# Substitutions in a helical minibinder against phosphoribosyl-AMP cyclohydrolase

The target is a phosphoribosyl-AMP cyclohydrolase from a Flavobacteriales bacterium, possibly a single domain of it, and the binder has 70 residues. All structures and outcomes here are computed predictions, with nothing measured in the lab.

Target sequence: MISNKEVIEFQNNWANGIIKISKKYQEKSDYINETVRFVNNLYAYDEKKVLFKPTLATNPQFRLDKEGAISYFIGNNIKYNEDSGFAIKGWKKIIWENIGIEITDSCAICMGNYYFDNEVDPKLKVEFTIVLQKINNCLKLILHDSHLPYKK

Starting design: NREERDRRFERQFGRLLRNLMDLQELRRRFARSAKDKDSEEYKETMAYYRKQERAYLEYLGELIEDYLNQ

Computed backbone of the complex, before any changes:
Amino acid sequence: MISNKEVIEFQNNWANGIIKISKKYQEKSDYINETVRFVNNLYAYDEKKVLFKPTLATNPQFRLDKEGAISYFIGNNIKYNEDSGFAIKGWKKIIWENIGIEITDSCAICMGNYYFDNEVDPKLKVEFTIVLQKINNCLKLILHDSHLPYKK
Amino acid sequence: NREERDRRFERQFGRLLRNLMDLQELRRRFARSAKDKDSEEYKETMAYYRKQERAYLEYLGELIEDYLNQ
């Protein structure tokens, strides 16, 4: 059974994970291992198909395996030469703003915005849809769809 | 045209070589600082590093061959 509290805790773990990767990168510490850990803990790639459309991905647009997800977050992978590393942009604060959380017997479906702040650039607003499933008593992403807001 | 070929090769080769060198330095530091080299986490991260290093090395080799065959 999934609770709203567990969904919020997952979102906090995701945000803190991204911030930790950014910090390790800036400290020239092992941010690659931190990212492997982050993806393993929060995305279900080892257990199921994961549907991931990251905000800043064009070719390939979708990251349907672990390597593509890791590359999106930290770059430096020749197969994904456009990736500059979303997680290594110095993020200091990430806030989730859920407009809705719908929990079924099998999953939690969440939609809303999240805001990224690195204290250098203007605050980045991103739109998300996520689906979480409990696997081995831990929530993991099975769908993560993320986009920049519509721009007139 | 020969000059254009040489410039393109030098830029591309240099960038990829730097990426490979940076990756190797990160891997060496990770290996030195790791507390449990038998853990699945250590093994997975080392495999990730080695896979990326191998991919860069293979691509650098392809660049050299392509340049020499022009």

The binder sits mainly on its second helix. At one end, its Glu41, Glu44 and Thr45 meet a polar target patch of Asn33, Arg37, Asn40 and Lys66. In the middle, its Tyr48 and Tyr49 rest on target Ile32, while its Lys51 and Gln52 reach target Glu67. Farther along, its Tyr56 and Tyr59 lie against the target loop carrying Ile78. From the first helix, binder Leu26, Arg29 and Phe30 touch the target between Lys28 and Asn33.

Each mutant is built on the working design, the best so far, and compared with it.

## 1. Y48D+Y49M

With Y48D+Y49M, the modelled interaction gets much weaker, and no reliable binding mode emerges. Binder Tyr48 covers target Ile32 and Ile70, while binder Tyr49 leans on Ile32 and hydrogen-bonds to target Asp30. Aspartate brings a charge to a greasy surface and methionine lacks the hydroxyl, so either substitution could be responsible.

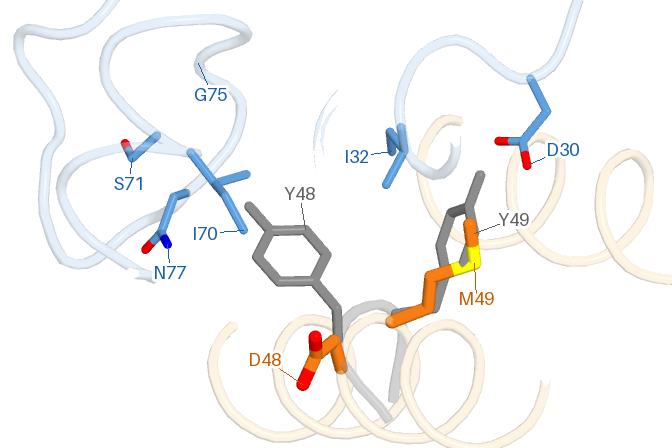
Y48D+Y49M laid onto the earlier pose near target Asp30, Ile32 and Ile70, with old side chains gray, new ones orange and target residues blue. The close-ups each come from a single predicted structure, whose polar contacts are dashed; only those that persist from model to model count as bonds in the text.

## 2. L23S+E44S+Y56R

L23S+E44S+Y56R underperforms badly in silico, and its placement is uncertain. In the working design, binder Glu44 bonds to target Asn40 and Lys66, and binder Tyr56 bonds to target Asn76 while covering Ile78. Serine is probably too short to stand in for glutamate, and arginine is a poor match for an isoleucine surface. Binder Leu23 only grazes the target but may support the fold.

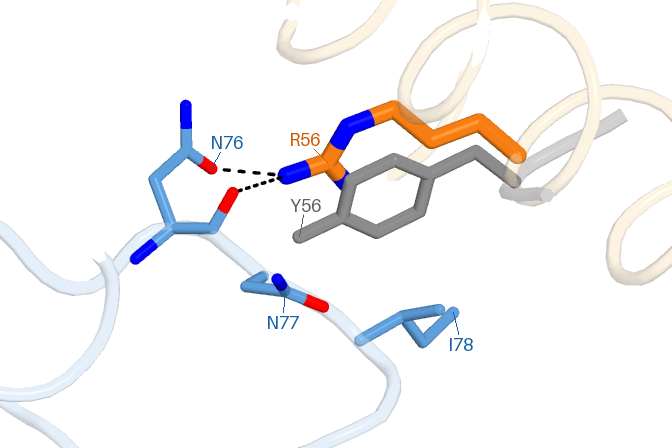
Y56R beside target Asn76, Asn77 and Ile78.

## 3. E41Q+Q52M

E41Q+Q52M outperforms the starting design in silico. Binder Gln41 gives up the salt bridge to target Arg37 but still lies against it, and its amide, able to donate as well as accept, bonds to both the side chain and backbone of target Asn33. Binder Met52 trades hydrogen bonds with target Glu67 and Asn77 for packing on Ile32 and Asn77, and binder Tyr48 gains contact with Glu67. Either substitution could account for the gain, and both enter the working design.

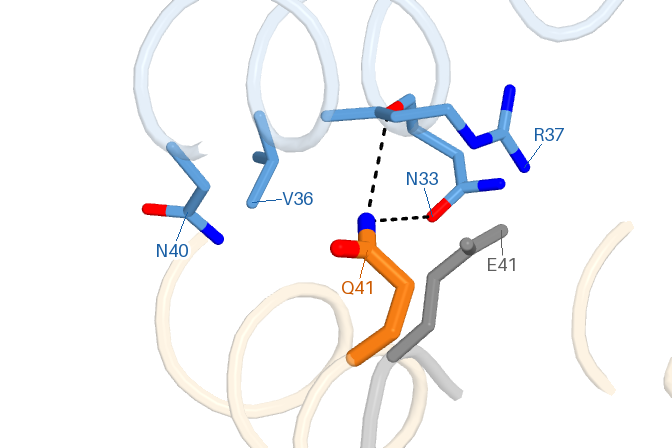
E41Q among target Asn33, Val36, Arg37 and Asn40.

## 4. L23Q+Y48M+A55Q

L23Q+Y48M+A55Q is expected to hurt severely, and the complex cannot be modelled with confidence. Binder Tyr48 spans target Ile32, Glu67 and Ile70, a broad surface that a flexible methionine may cover less well. Binder Leu23 and Ala55 make only glancing contact, but glutamine at either position could also contribute.

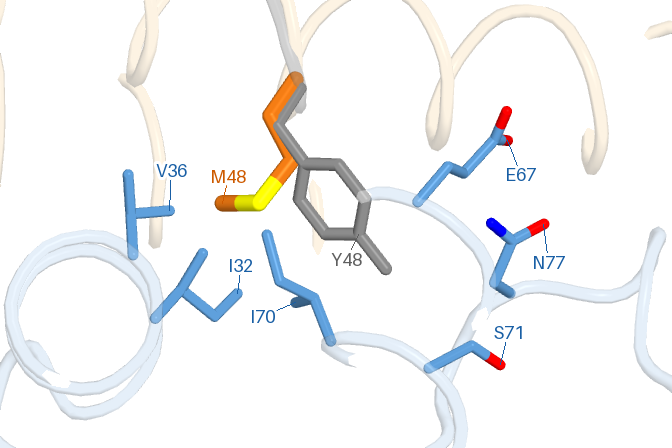
Y48M overlaid on the earlier pose, near target Ile32, Glu67 and Ile70.

## 5. F30L+E44W

The modelled interaction weakens sharply with F30L+E44W, leaving no trustworthy pose. Tryptophan cannot reproduce binder Glu44's salt bridge to target Lys66 and may be too bulky beside target Val36 and Asn40. Leucine also removes the flat ring that binder Phe30 lays on target Asp30 and Asn33.

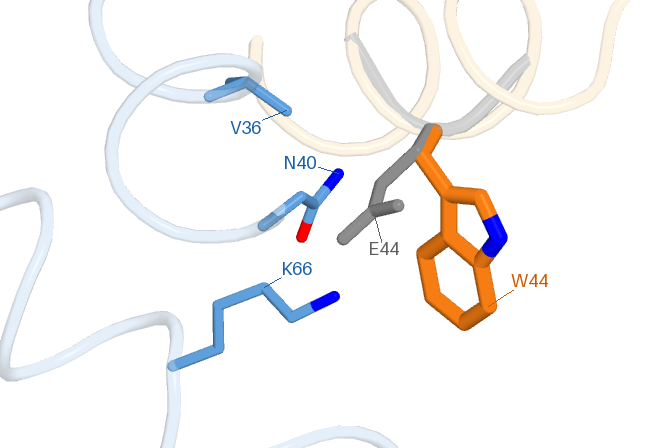
E44W placed on the earlier pose, beside target Val36, Asn40 and Lys66.

## 6. L16Q+R50L

L16Q+R50L heavily underperforms the working design in silico, with no dependable placement. Binder Leu16 only brushes target Ile78, and binder Arg50 has no lasting contact with the target. The contacts do not explain this result, though an effect on the binder's own fold is possible.

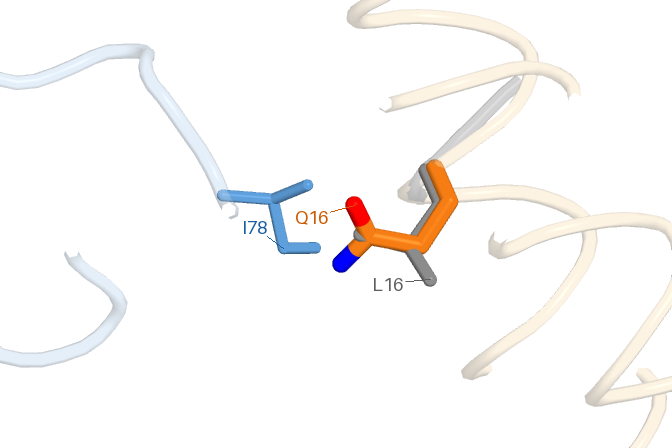
L16Q superimposed on the earlier pose, next to target Ile78.

## 7. Q41A+E44V+K51Q

Q41A+E44V+K51Q is expected to hurt a great deal, and the binder's position becomes uncertain. Alanine and valine cannot make the side-chain bonds that binder Gln41 forms with target Asn33 and binder Glu44 forms with target Asn40 and Lys66. K51Q also removes a positive charge beside target Glu67. Losing so much polar complementarity at once is a plausible cause.

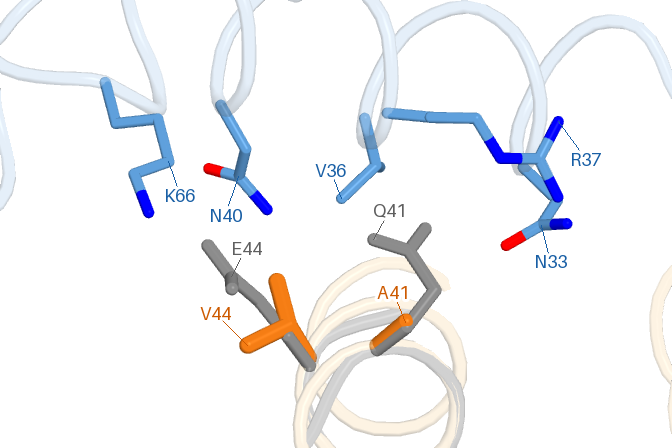
Q41A+E44V laid onto the earlier pose, facing target Asn33, Arg37, Asn40 and Lys66.

## 8. L26Q+E44D+A55N

With L26Q+E44D+A55N, the modelled interaction gets stronger. Binder Asn55 hydrogen-bonds to target Glu67 and Asn77, where alanine hardly reached the surface. The shorter binder Asp44 keeps the bond to target Asn40 and remains near the like charge of Asp46, but loses touch with Val36 and Lys66. Binder Gln26 stays marginal, like the leucine before it.

Binder Tyr48 also leaves target Ile32 and bonds to Asn77 and the backbone of Ser71. The new hydrogen bonds are a likely source of the gain, although no substitution is isolated. All three carry forward into the working design.

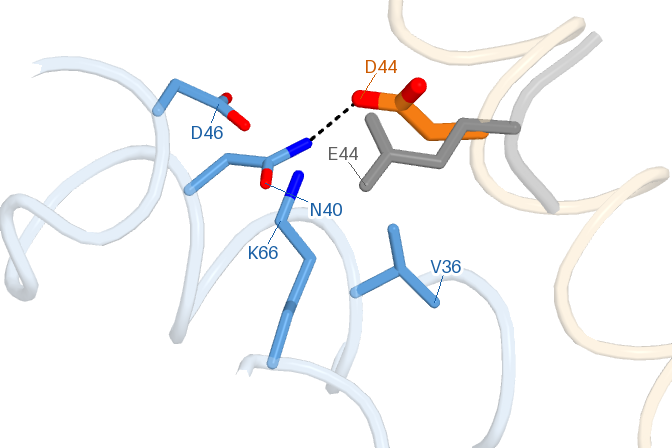
E44D near target Val36, Asn40, Asp46 and Lys66.

## 9. N19Q+F30L+Y56F

N19Q+F30L+Y56F underperforms in silico. Binder Leu30 only skims target Asp30 and Asn33, where phenylalanine packed. Binder Phe56 still covers target Ile78 but has no hydroxyl for Asn76, which binder Gln19 merely grazes. Binder Tyr48 regains target Ile32 and loses its bond to Asn77. These small losses may add up.

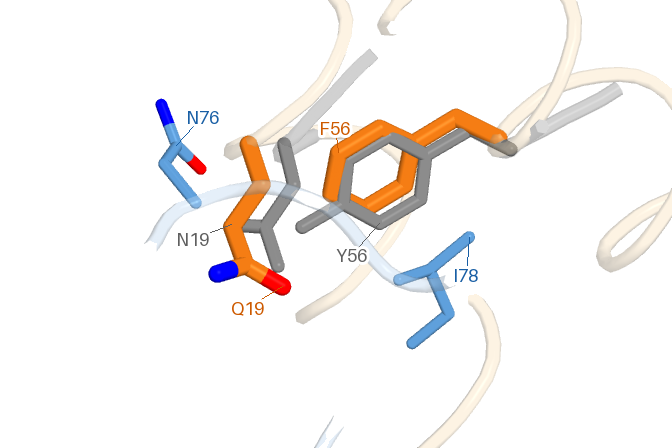
N19Q+Y56F beside target Asn76 and Ile78.

## 10. Q26K+Y49I+N55A

The modelled interaction gets weaker with Q26K+Y49I+N55A. Returning binder position 55 to alanine removes its bonds to target Glu67 and Asn77, and binder Tyr48 loses Asn77 as well. Binder Ile49 keeps contact with target Ile32 but cannot bond to Asp30. New packing, including binder Lys26 on target Tyr31, apparently does not compensate.

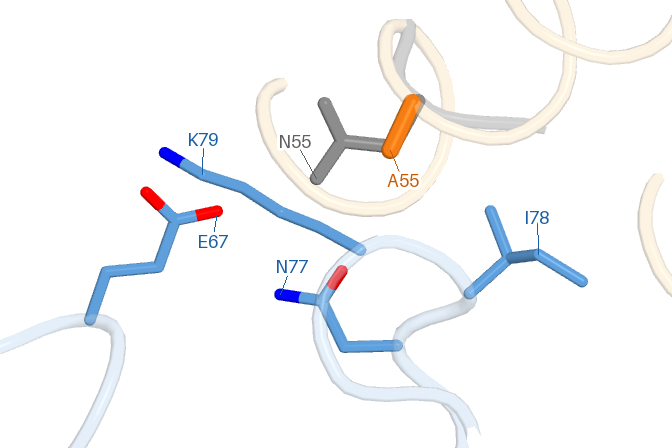
N55A near target Glu67, Asn77, Ile78 and Lys79.

## 11. R15K+L16Q

R15K+L16Q leaves the modelled interaction essentially unchanged, and the working design stays as it is. Neither residue at binder position 15 engages the target steadily, and binder Gln16 brushes target Ile78 just as leucine does. Tolerance of L16Q here points toward R50L as the problem in mutant 6, though the backgrounds differ.

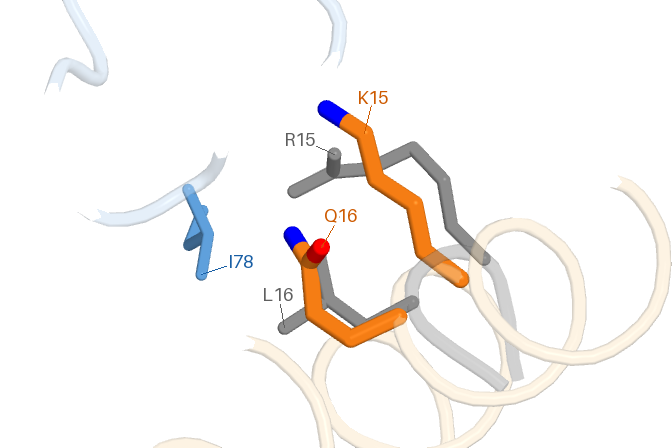
R15K+L16Q with target Ile78.

## 12. Y49I+Y59A

Y49I+Y59A is expected to hurt. Binder Ile49 again holds target Ile32 without bonding to Asp30, and binder Ala59 still touches target Ile78, though with a much smaller side chain. Binder Phe30 loses target Asp30, and binder Tyr48 exchanges its hydrogen bonds for contact with target Ile32. A salt bridge from binder Lys51 to target Glu67 seems insufficient to offset this.

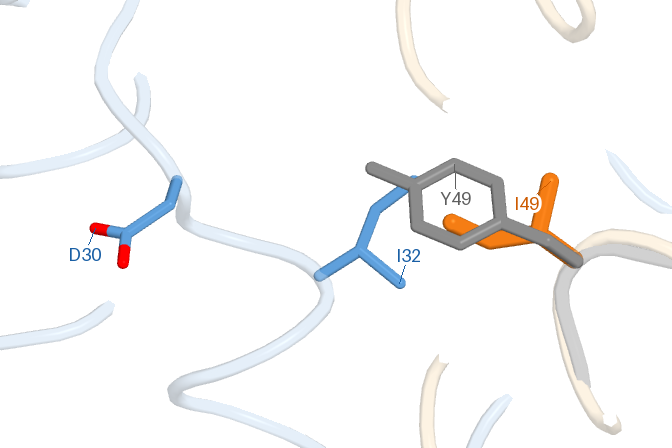
Y49I next to target Asp30 and Ile32.

## 13. L23E+M52E

L23E+M52E underperforms by a wide margin in silico and yields no credible pose. Binder Met52 rests on target Ile32 and Asn77, so glutamate there would put a charge against a hydrophobic side chain, not far from target Glu67. Replacing binder Leu23 adds another acid nearby, and either could be damaging.

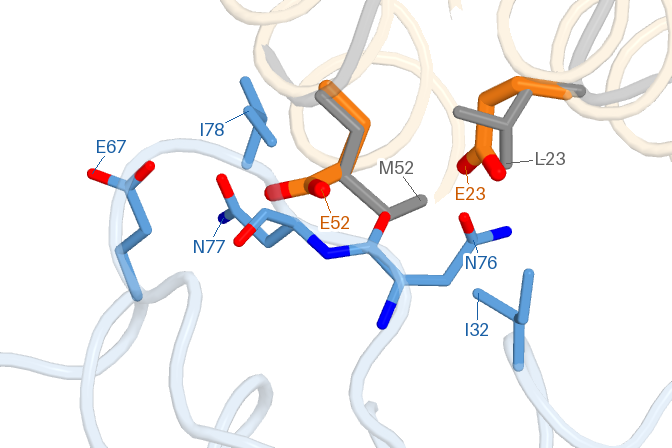
L23E+M52E overlaid on the earlier pose, near target Ile32, Glu67, Asn76 and Asn77.

## 14. L16Q+T45I+Y59V

With L16Q+T45I+Y59V, the modelled interaction gets far weaker. Binder Ile45 packs against target Asn33 and Val36 but lacks threonine's hydroxyl for Asn33. Binder Gln41 loses its bonds to that asparagine too, although binder Tyr49 gains one. Binder Val59 still touches target Ile78, and binder Gln16 remains peripheral. Disruption around target Asn33 is a likely cause, but the loss of binder Tyr59's ring may share the blame.

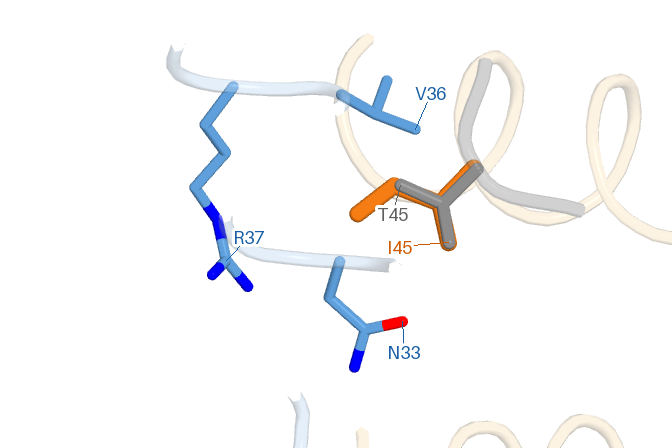
T45I beside target Asn33, Val36 and Arg37.

## 15. L23E+D44E

L23E+D44E is expected to hurt substantially. Binder Glu44 restores the salt bridge to target Lys66 and keeps the bond to Asn40. However, binder Glu23 and Met52 both lose touch with target Ile32, and binder Tyr48 loses its bond to target Ser71. Since earlier working designs carried Glu44, L23E is the likelier culprit, perhaps because leucine helps position the helices.

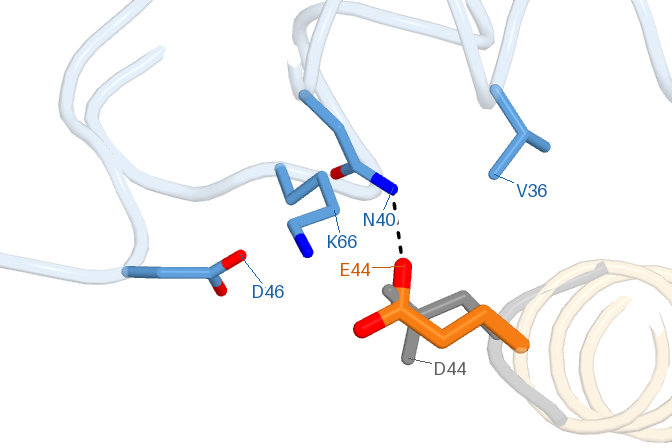
D44E among target Val36, Asn40, Asp46 and Lys66.

## 16. Q41N+Y49L+Y56F

Q41N+Y49L+Y56F underperforms the working design in silico. The shorter binder Asn41 still bonds to the side chain of target Asn33 but no longer reaches its backbone or Arg37. Binder Leu49 and Phe56 keep their packing on target Ile32 and Ile78, respectively, while dropping the bonds to Asp30 and Asn76. Each substitution looks mild, yet each removes a hydrogen bond.

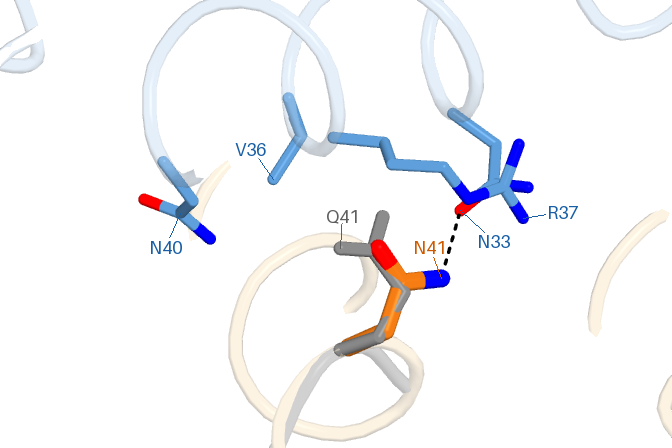
Q41N facing target Asn33, Val36, Arg37 and Asn40.

## 17. Q41L+N55D+Y56F

Q41L+N55D+Y56F performs about level with the working design in silico and is not carried forward. Binder Leu41 replaces hydrogen bonds with packing across target Asn33, Val36 and Arg37. Binder Asp55 loses asparagine's bonds and sits near the like charge of target Glu67, but it touches target Lys79, and binder Lys51 now pairs with Glu67. Binder Phe56 retains only target Ile78. Gains and losses may cancel, which suggests that hydrogen bonds from these positions are replaceable.

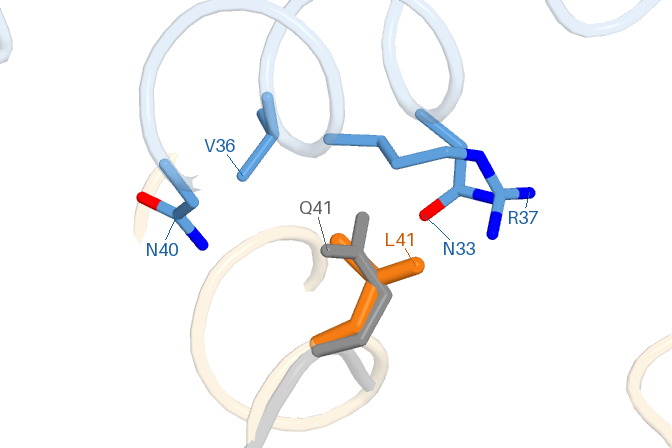
Q41L against target Asn33, Val36, Arg37 and Asn40.

## 18. Q26K+M52W+N55R

The modelled interaction gets much weaker with Q26K+M52W+N55R, and no convincing arrangement is found. Tryptophan may overfill the space that binder Met52 occupies between target Ile32 and Asn77. Arginine could complement target Glu67 but is much longer than binder Asn55. Mutant 10 kept a pose with Q26K, so crowding by the other two is the more plausible explanation.

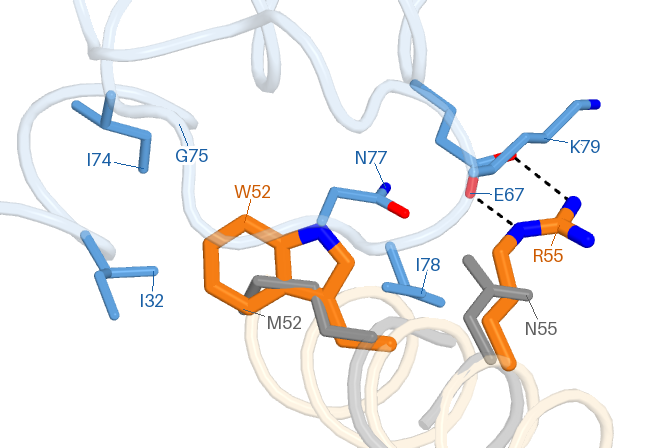
M52W+N55R set onto the earlier pose, near target Ile32, Glu67, Asn77 and Lys79.

## 19. Q26F+F30Y+Y48T

Q26F+F30Y+Y48T strongly underperforms in silico. Binder Thr48 touches only target Ile32, giving up tyrosine's packing on Glu67 and Ile70 and its bonds to Ser71 and Asn77. Binder Phe26 gains contact with target Lys28, Ser29 and Asp30, while binder Tyr30 keeps only Asn33. Binder Thr45 also loses its bond to target Asn33. Shrinking the central ring probably matters most, though it is not tested alone.

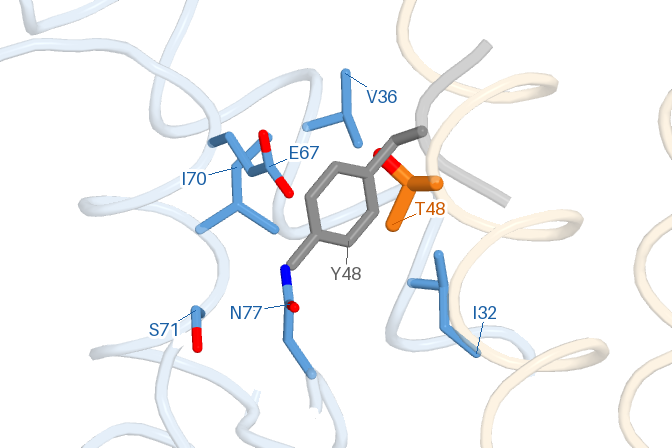
Y48T near target Ile32, Glu67, Ile70, Ser71 and Asn77.

## The final design

The best design overall is mutant 8, which carries L26Q+E41Q+E44D+Q52M+A55N relative to the start. It far outperforms the starting design in silico, and its interface is predicted with confidence.

Final design: NREERDRRFERQFGRLLRNLMDLQEQRRRFARSAKDKDSEQYKDTMAYYRKMERNYLEYLGELIEDYLNQ

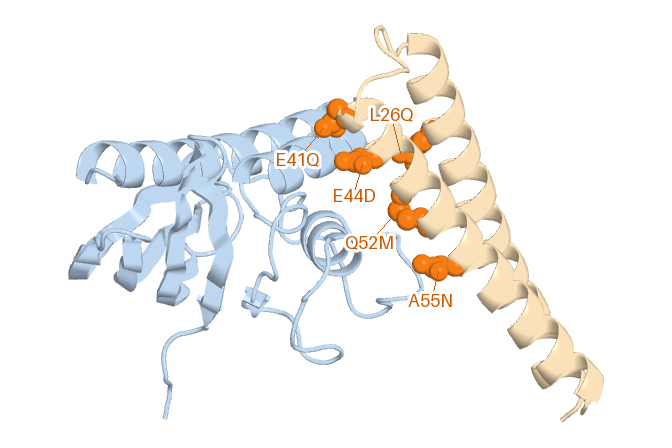
The whole final complex, with the target pale blue, the binder pale orange and side chains that differ from the start as orange spheres.

## What this target wants from a binder

The predictions favor a helix that combines packing with well-placed hydrogen bonds, though every mutant changes several residues and single-position preferences remain inferences. At the center, they favor binder Tyr48 reaching target Glu67, Ile70, Ser71 and Asn77, and binder Tyr49 linking target Asp30 and Ile32. Every mutant replacing either tyrosine underperforms. Beside them, binder position 52 suits a flexible hydrophobic residue such as methionine, and position 55 a compact polar one such as asparagine.

At the polar end, the predictions favor binder Gln41 and Thr45 around target Asn33, with leucine a possible alternative at 41, and a short acid at binder position 44 facing target Asn40. At the edges, they favor binder Phe30 over target Asp30 and Asn33, and binder rings at 56 and 59 against target Ile78, with the hydroxyl at 56 apparently dispensable in some settings.

They disfavor an acid at binder position 48 or 52, very large side chains at 44, 52 or 55, and polar replacements for binder Leu23, despite its slight contact with the target. Salt bridges alone are a poor guide here, since both predicted improvements give one up while gaining hydrogen bonds or packing elsewhere.